# Shaping a helical minibinder against A7TQS6

A tryptophan stood out in the site where this 100-residue minibinder met its target, the protein with UniProt accession A7TQS6. It projected from the binder's fourth helix into a patch of aromatic and leucine side chains, bordered by acidic ones.

Target sequence: MNEDGSVCNKILIAFQDNDQIANLKESVLGEVFRLDKANTNHDENIIKGLTWSTKYYEVRYDLYVDTFDDFEEWCKDLISSEYDDLREVLSGIIVIDSYTMEKDKIDQNKLLGQLGSVLQDKFFVFMNTNKDISQDVIDELNDDNSMQLTSDSGNSVEIINYHNVSNLKLNQYNEKIGFERVREIIDTCEWSGGHRVQTVEAKADSTDVDLESVFNRLKEARLKYLEIEDEDEREQFALEISNEFAEFLQ

Starting binder sequence: MSTEELMEELQRLWEEARSTDDPEKFRELLERMLELAQEAMELAENTEDPELRERYRRAMERLIKMIQRAIDAVDNGDLKRARRLLMWIEILMDLYHRLF

Structure prediction before any mutation:
């Protein structure tokens, strides 16, 4: 790869344009991305330089906020081969719209499956605003979508209820739901350019550990490894170093 | 003009197009963006590394197609679609900016 610039991850989030869109944007952007109303201009559809932080890593990303009138039209554009490069640059897609159970109106599940099939290792979330669909039905839909993947390299959509009508924290399988599930999906997606973060709790518990000394030790080990020409001796050295640092960093 | 300078000017035109309310001005800016992307594709032929040259050419070709779709949307009176395509154009511009 000849790309030497900084890696910048991108998330596309798209809202169906309806009379609730302002409230939905405020809620979803606030709960998922920690963007409050004071920090988000309603006219800004592109928010660059955000940081996604977990206790294990931090990455930088840009957030693209789209709107659409017709999901079918929007989705078909995104599926087409003309947008291959667009899809490749994304870390994932979140769509906010009403999920319909009506078979005859729009084959929404077919479109979600088609988009999922071209979204390789990118996350794909459909946040359902339809209050009439229970969590148990959502769980069955997600199981069915997962089983119906036709490509090993594709990804299935995960449908997540926006409304928590039952006021539950977990579904019937003890899995997170709602906004916490969306954040969990983003926490575990395929980012580029992340780096490990040392947590405050780990630092407090490790008063005997000198991190500068550990880094210096790793640097010395790398230099010694590169100097060893004998294959068997090199392998044994690597094993010794791995054991030393595994024990040291517990 | 270097490829990097062309992309910076393309970004400037994009920002101006995003901020204008006048459909005629909006279309004019899209046309200027199209001309600039076409120049960048022609300049990419002068790139010495064959693999990098092909990547630049392919990138500009796809960007050109997307700008053309935005212009077509304006000509069809679908300004909402044209403005959506402008956002997607920025995503592609940012991707391709990394190539140089």
């Amino acid at each position: 790869m000849n790309e030497d610039g900084s890696v910048c991850n991108k998330i596309l989030i798209a809202f169906q344009d309806n009379d609730q869109i302002a409230n939905l944007k405020e809620s979803v952007l606030g709960e998922v991305f920690r963007l409050d109303k004071a920090n988000t201009n309603h006219d800004e559809n592109i928010i660059k330089g955000l940081t996604w932080s977990t206790k294990y890593y931090e990455v930088r990303y840009d957030l693209y906020v789209d709107t659409f009138d017709d999901f079918e039209e929007w989705c078909k554009d995104l599926i087409s081969s003309e947008y291959d490069d667009l899809r490749e640059v994304l870390s994932g897609i979140i769509v906010i719209d009403s999920y319909t159970m009506e078979k005859d109106k729009i084959d929404q599940n077919k479109l979600l499956g088609q988009l999922g099939s071209v979204l390789q290792d990118k996350f794909f979330v459909f946040m359902n605003t339809n209050k009439d669909i229970s969590q148990d039905v959502i769980d069955e839909l997600n199981d069915d979508n997962s089983m119906q993947l036709t490509s090993d390299s594709g990804n299935s959509v995960e449908i997540i209820n926006y409304h928590n009508v039952s006021n539950l924290k977990l579904n019937q399988y003890n899995e997170k739901i709602g906004f916490e599930r969306v954040r969990e999906i983003i926490d575990t997606c395929e980012w580029s350019g992340g780096h490990r973060v040392q947590t405050v709790e780990a630092k407090a518990d490790s008063t005997d550990v000198d991190l500068e000394s550990v880094f210096n030790r790793l640097k010395e080990a790398r230099l010694k490894y590169l100097e060893i020409e004998d294959e068997d001796e090199r392998e044994q050295f690597a094993l010794e170093i791995s054991n030393e640092f595994a024990e040291f960093l517990q | 003009m270097s490829t990097e300078e062309l992309m910076e000017e393309l970004q400037r035109l994009w920002e101006e197009a995003r901020s204008t309310d006048d459909p005629e001005k909006f279309r004019e800016l899209l046309e200027r963006m199209l001309e600039l992307a076409q120049e960048a594709m022609e300049l990419a032929e002068n790139t010495e590394d064959p693999e990098l040259r092909e990547r630049y050419r392919r990138a500009m070709e796809r960007l050109i197609k997307m700008i053309q779709r935005a212009i077509d949307a304006v000509d069809n009176g679908d300004l909402k679609r044209a403005r959506r395509l402008l956002m997607w154009i920025e995503i592609l511009m940012d991707l391709y900016h990394r190539l140089f």

All structures described here were computed, and their implications for binding are predictions that no experiment has checked.

In the starting model, that tryptophan, binder Trp88, lay against target Trp74, Asp77, Leu78, Tyr83 and Leu86. Earlier in helix 4, binder Lys80, Arg81 and Arg84 paired with target carboxylates. Further along, the charges were reversed, with binder Glu90 and Asp94 meeting target lysines. Helix 3 covered the region around target Tyr83, while helix 1 reached target Ile46. Each candidate was made from, and compared with, the working design, meaning the best design up to that point.

## 1. Arg18Tyr + Asp94Glu

Arg18Tyr + Asp94Glu produced a large predicted gain and became the working design. In helix 1, binder Arg18 had only grazed the target loop from Glu44 to Ile46. The tyrosine rested against target Ile46 and hydrogen-bonded to the backbone of target Asn45.

In helix 4, Glu94 kept the aspartate's salt bridges to target Lys10 and Lys48 and remained near the like-charged target Asp62. Longer by a methylene, it also touched target Val7 and hydrogen-bonded to the target backbone at Met1 and Cys8. Both the ring and the extra reach plausibly helped, but their contributions could not be separated.

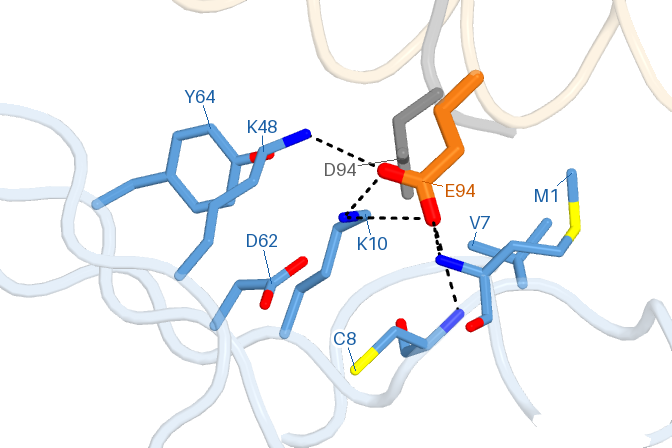
Asp94Glu, with the old side chain in gray, the new one in orange and target residues including Val7, Lys10, Lys48 and Asp62 in blue. The close-ups each come from a single predicted structure, whose polar contacts are dashed; the text follows the consensus of the predictions, so the two can differ.

## 2. Met66Phe

Met66Phe left predicted binding essentially unchanged and was not kept. This helix 3 methionine had leaned on target Tyr83, and the phenylalanine reached target Leu86 as well. Binder Arg69, however, lost its hydrogen bond to target Tyr83, which may have offset the added nonpolar contact.

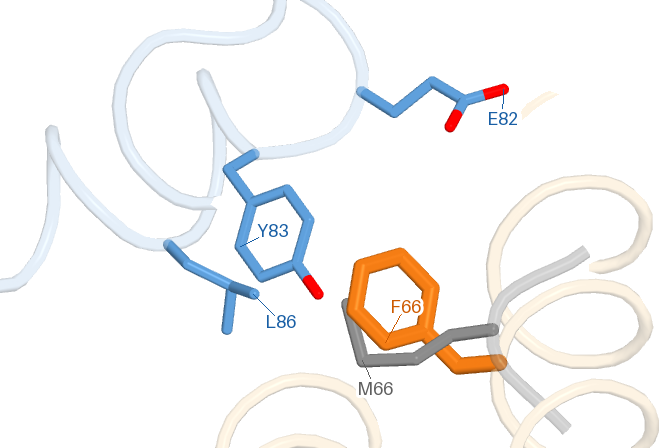
Met66Phe beside target Glu82, Tyr83 and Leu86.

## 3. Ile91Leu

Ile91Leu made no appreciable difference to the prediction, so the working design stood. In helix 4, the isoleucine had sat among target Lys10, Tyr64, Leu86 and Val89. Leucine retained these neighbors and added target Leu90. The isomers differ in branching but not in size, and this patch apparently accepted either shape.

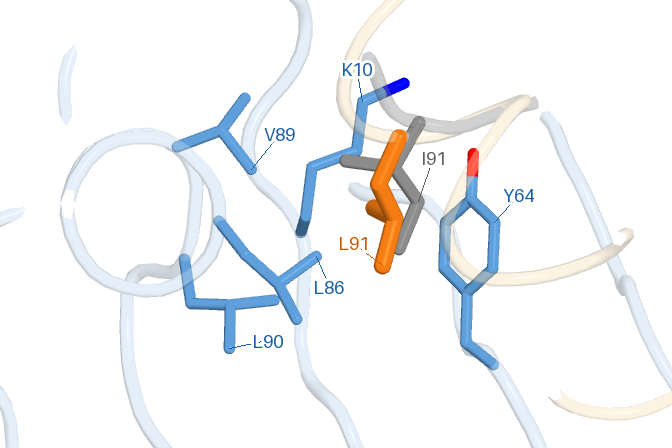
Ile91Leu among target Lys10, Tyr64, Leu86, Val89 and Leu90.

## 4. Lys80Arg + Arg83Met + Ile91Leu

The combination Lys80Arg + Arg83Met + Ile91Leu was predicted to be neutral and was set aside. Binder Arg80 preserved the lysine's salt bridges to target Asp17 and Asp69 while lying more closely against target Asp17 and Thr67. Binder position 83 had no lasting target contact with either side chain, and Leu91 behaved as before. The substitutions at the interface thus conserved the existing chemistry.

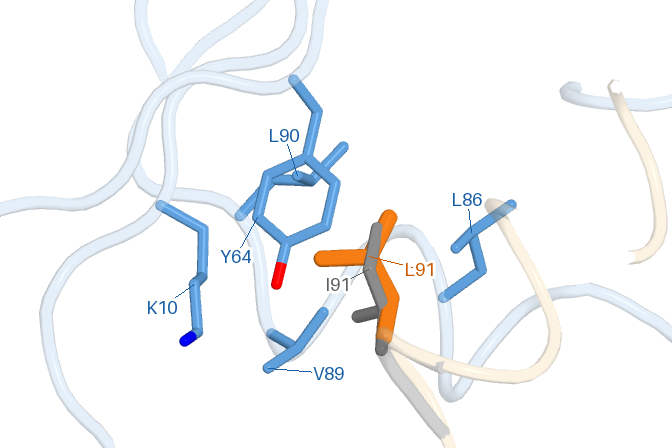
The Ile91Leu mutation of this candidate, with target Lys10, Tyr64, Leu86, Val89 and Leu90.

## 5. Met66Phe + Ile91Leu + His97Glu

Neither a gain nor a loss was predicted for Met66Phe + Ile91Leu + His97Glu, and it was not adopted. Binder Phe66 again reached target Leu86, and the hydrogen bond from binder Arg69 to target Tyr83 again disappeared. Binder Leu91 had the same partners as the isoleucine. Position 97, late in helix 4, made no persistent target contact as histidine or glutamate.

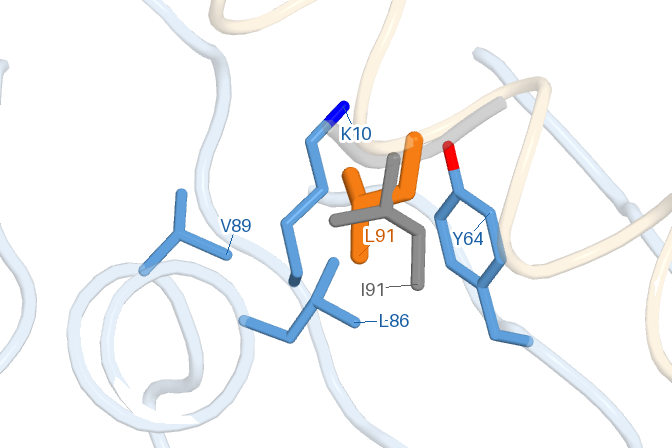
Ile91Leu facing target Lys10, Tyr64, Leu86 and Val89.

## 6. Leu95Ile + Arg98Asp

With Leu95Ile + Arg98Asp, predicted binding stayed level and the working design was retained. Binder Ile95 touched target Val7, Asp85 and Val89, just as the leucine had. Near the end of helix 4, Arg98 had brushed target Met1, Gly5 and Val7, whereas the aspartate brushed only Gly5. Tolerance of a charge reversal suggested that little depended on this peripheral side chain.

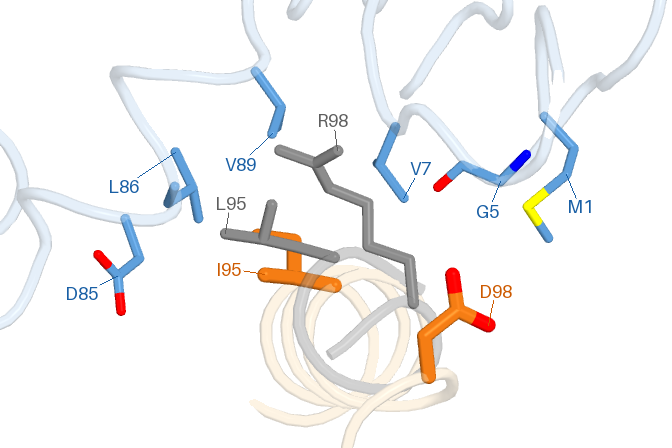
Leu95Ile and Arg98Asp with target Met1, Gly5, Val7, Asp85, Leu86 and Val89.

## 7. Met66Phe + Lys80Arg

Met66Phe + Lys80Arg was predicted to stabilize the complex slightly, and both mutations were carried forward. Binder Phe66 extended the methionine's contact with target Tyr83 to target Leu86. Binder Arg80 held the salt bridges to target Asp17 and Asp69, while its packing shifted from target Asp69 to Asp17 and Thr67. Binder Trp88 also reached target Leu12.

A phenyl ring and a flat guanidinium group both offer broad packing surfaces. Since Met66Phe had been neutral alone and Lys80Arg had appeared in a neutral combination, small effects may have added together here.

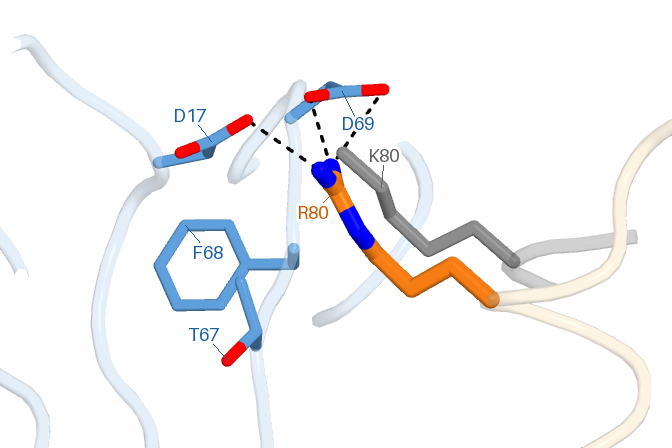
Lys80Arg near target Asp17, Thr67, Phe68 and Asp69.

## 8. Arg55Glu + Leu95Ile

Arg55Glu + Leu95Ile roughly matched the new working design in predicted binding and was dropped. Binder position 55, in helix 3, did not steadily engage the target with either charge. Binder Ile95 reproduced the leucine's contacts with target Val7, Asp85 and Val89, consistent with a conservative exchange.

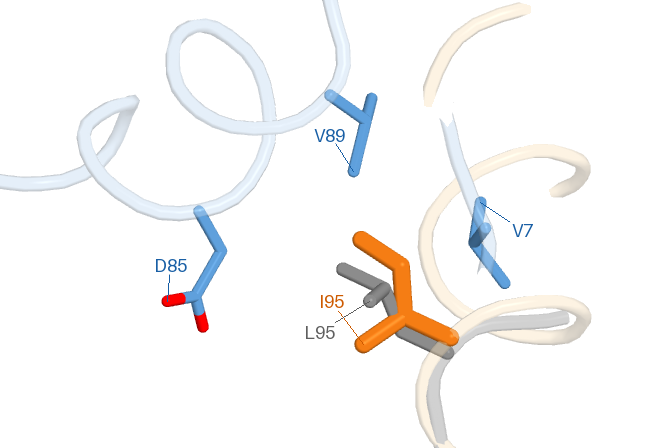
Leu95Ile against target Val7, Asp85 and Val89.

## 9. Leu85Tyr + Arg98Gly

The prediction hardly moved for Leu85Tyr + Arg98Gly, so neither mutation was kept. In helix 4, Leu85 had skimmed target Tyr83, and the tyrosine made only glancing contact with target Asp77 and Tyr83. Glycine at binder position 98 gave up the arginine's packing against target Gly5 and its hydrogen bond to that residue's backbone. Once more, the arginine appeared dispensable.

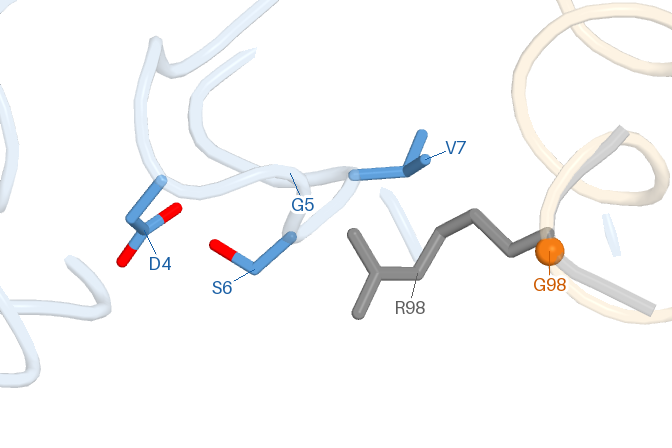
Arg98Gly beside target Asp4, Gly5, Ser6 and Val7.

## 10. Leu85Tyr

On its own, Leu85Tyr was also neutral in the prediction, leaving the working design in place. Like the leucine, the tyrosine scarcely met target Tyr83. A larger side chain probably offered little because so little of it lay against the target.

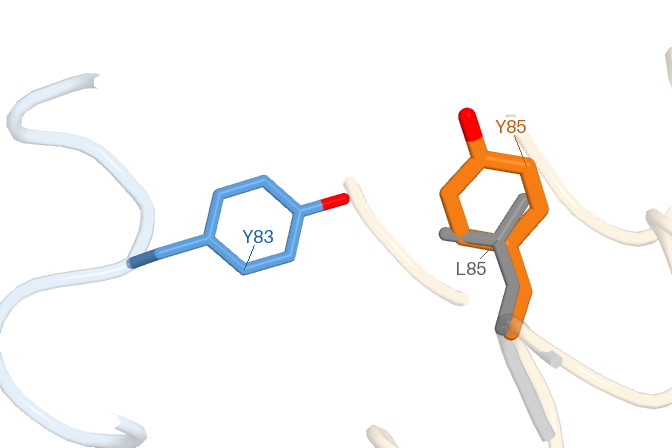
Leu85Tyr next to target Tyr83.

## 11. Leu85Arg + Ile91Leu + Leu95Ile

Leu85Arg + Ile91Leu + Leu95Ile gave a predicted loss and was rejected. Where binder Leu85 had made only faint contact, arginine formed a salt bridge with target Asp77 and a hydrogen bond to target Tyr83. Binder Leu91 added target Val89, and binder Ile95 exchanged target Val7 and Asp85 for Leu86.

Elsewhere, binder Tyr18 lost its hold on target Ile46, and binder Lys65 lost its salt bridge to target Glu82. Polar groups must shed water to pair, so the new bonds may not have repaid that cost and the disturbed contacts.

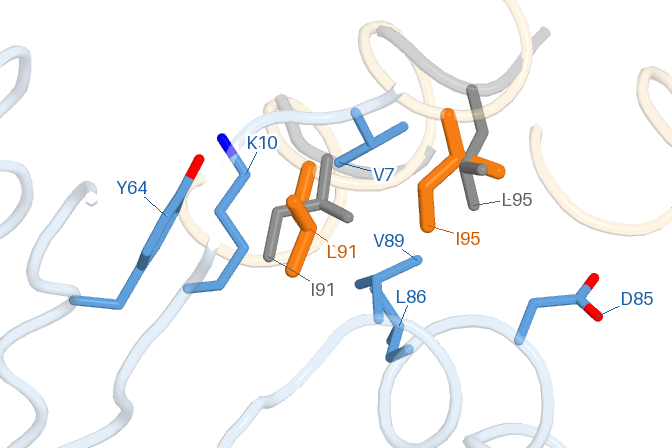
Ile91Leu and Leu95Ile with target Val7, Lys10, Tyr64, Asp85, Leu86 and Val89.

## 12. Ile91Leu + Leu95Ile + His97Glu

Ile91Leu + Leu95Ile + His97Glu brought a slight predicted gain and became the working design. Binder Leu91 added target Val89 to the isoleucine's partners. Binder Ile95 kept target Val7 and Val89 while trading target Asp85 for Leu86, a better chemical match for a nonpolar side chain. Binder Glu97, like the histidine, had no stable target partner, so its contacts revealed no role for it.

No single mutation could be credited. Candidate 11 shared the mutations at 91 and 95, which made Leu85Arg a suspect in that predicted loss, although His97Glu also differed between them.

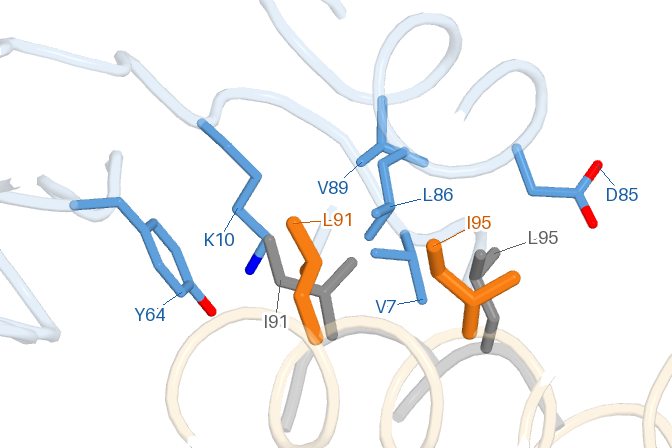
Ile91Leu and Leu95Ile in this candidate, amid target Val7, Lys10, Tyr64, Asp85, Leu86 and Val89.

## 13. Arg55Glu + Tyr56Phe + Leu85Tyr

Arg55Glu + Tyr56Phe + Leu85Tyr had no clear predicted effect and was not taken up. Positions 55 and 56 in helix 3 lacked sustained target contact before and after mutation. Binder Tyr85 again only grazed target Tyr83, so all these changes lay outside the main interface.

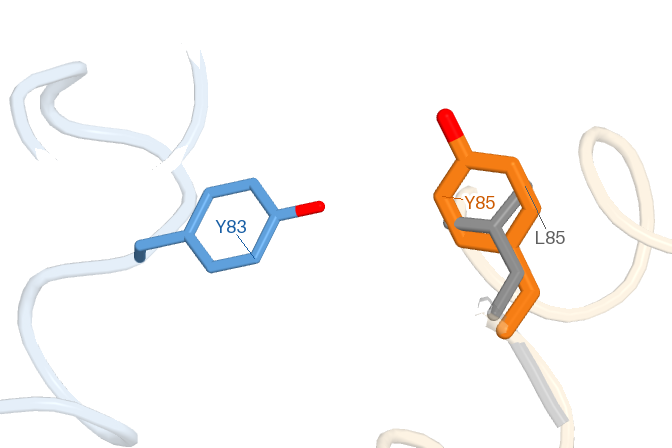
The Leu85Tyr mutation of this candidate, with target Tyr83.

## 14. Leu92Tyr

Leu92Tyr was predicted to destabilize the complex and was discarded. This helix 4 leucine had rested on target Leu86. Tyrosine maintained that contact and hydrogen-bonded to the backbone of target Glu82. However, binder Arg62 lost its own hydrogen bond and packing with that glutamate, and binder Phe66 parted from target Leu86. The bulkier side chain seemed to compete with its helix 3 neighbors for the same surface.

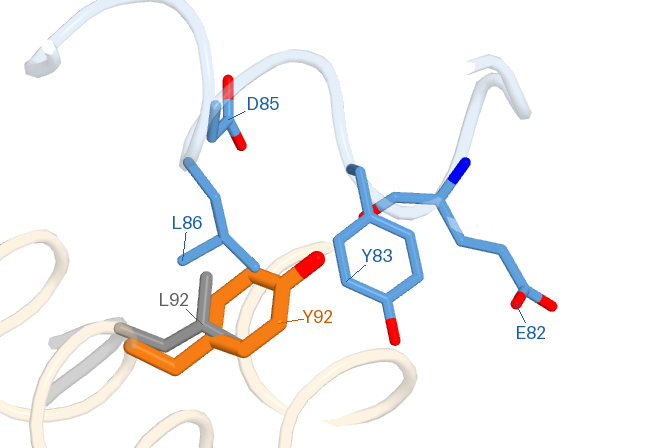
Leu92Tyr near target Glu82, Tyr83, Asp85 and Leu86.

## The resulting design and the target's preferences

Candidate 12 was the best overall, with a confidently modeled interface and a large predicted gain over the start. It carried Arg18Tyr + Met66Phe + Lys80Arg + Ile91Leu + Asp94Glu + Leu95Ile + His97Glu.

Final binder sequence: MSTEELMEELQRLWEEAYSTDDPEKFRELLERMLELAQEAMELAENTEDPELRERYRRAMERLIKFIQRAIDAVDNGDLRRARRLLMWIELLMEIYERLF

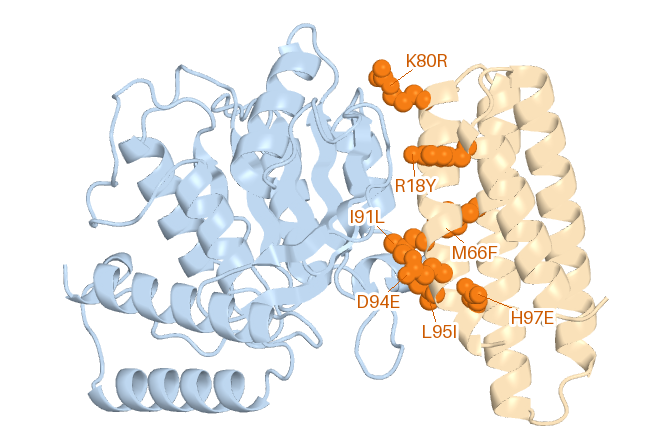
The whole final complex, with the target in pale blue, the binder in pale orange and side chains that differ from the start as orange spheres.

The predictions favored a nonpolar center on helix 4. Binder Met87 and Trp88, neither of them varied, joined aliphatic residues at 91, 92 and 95 in covering target Tyr64, Leu78, Tyr83, Leu86 and Val89, with binder Phe66 alongside. Complementary charges flanked this center: binder arginines at 62, 69, 80, 81 and 84 faced target carboxylates, and binder glutamates at 90 and 94 faced target lysines. The largest predicted step paired the longer acid at 94 with a tyrosine at 18 that reached the target loop around Asn45.

The predictions offered little reward for the changes at binder positions 55, 56, 83 and 98, or for tyrosine at 85. They disfavored tyrosine at 92 and, less certainly, arginine at 85, both of which made new polar bonds while established contacts were lost.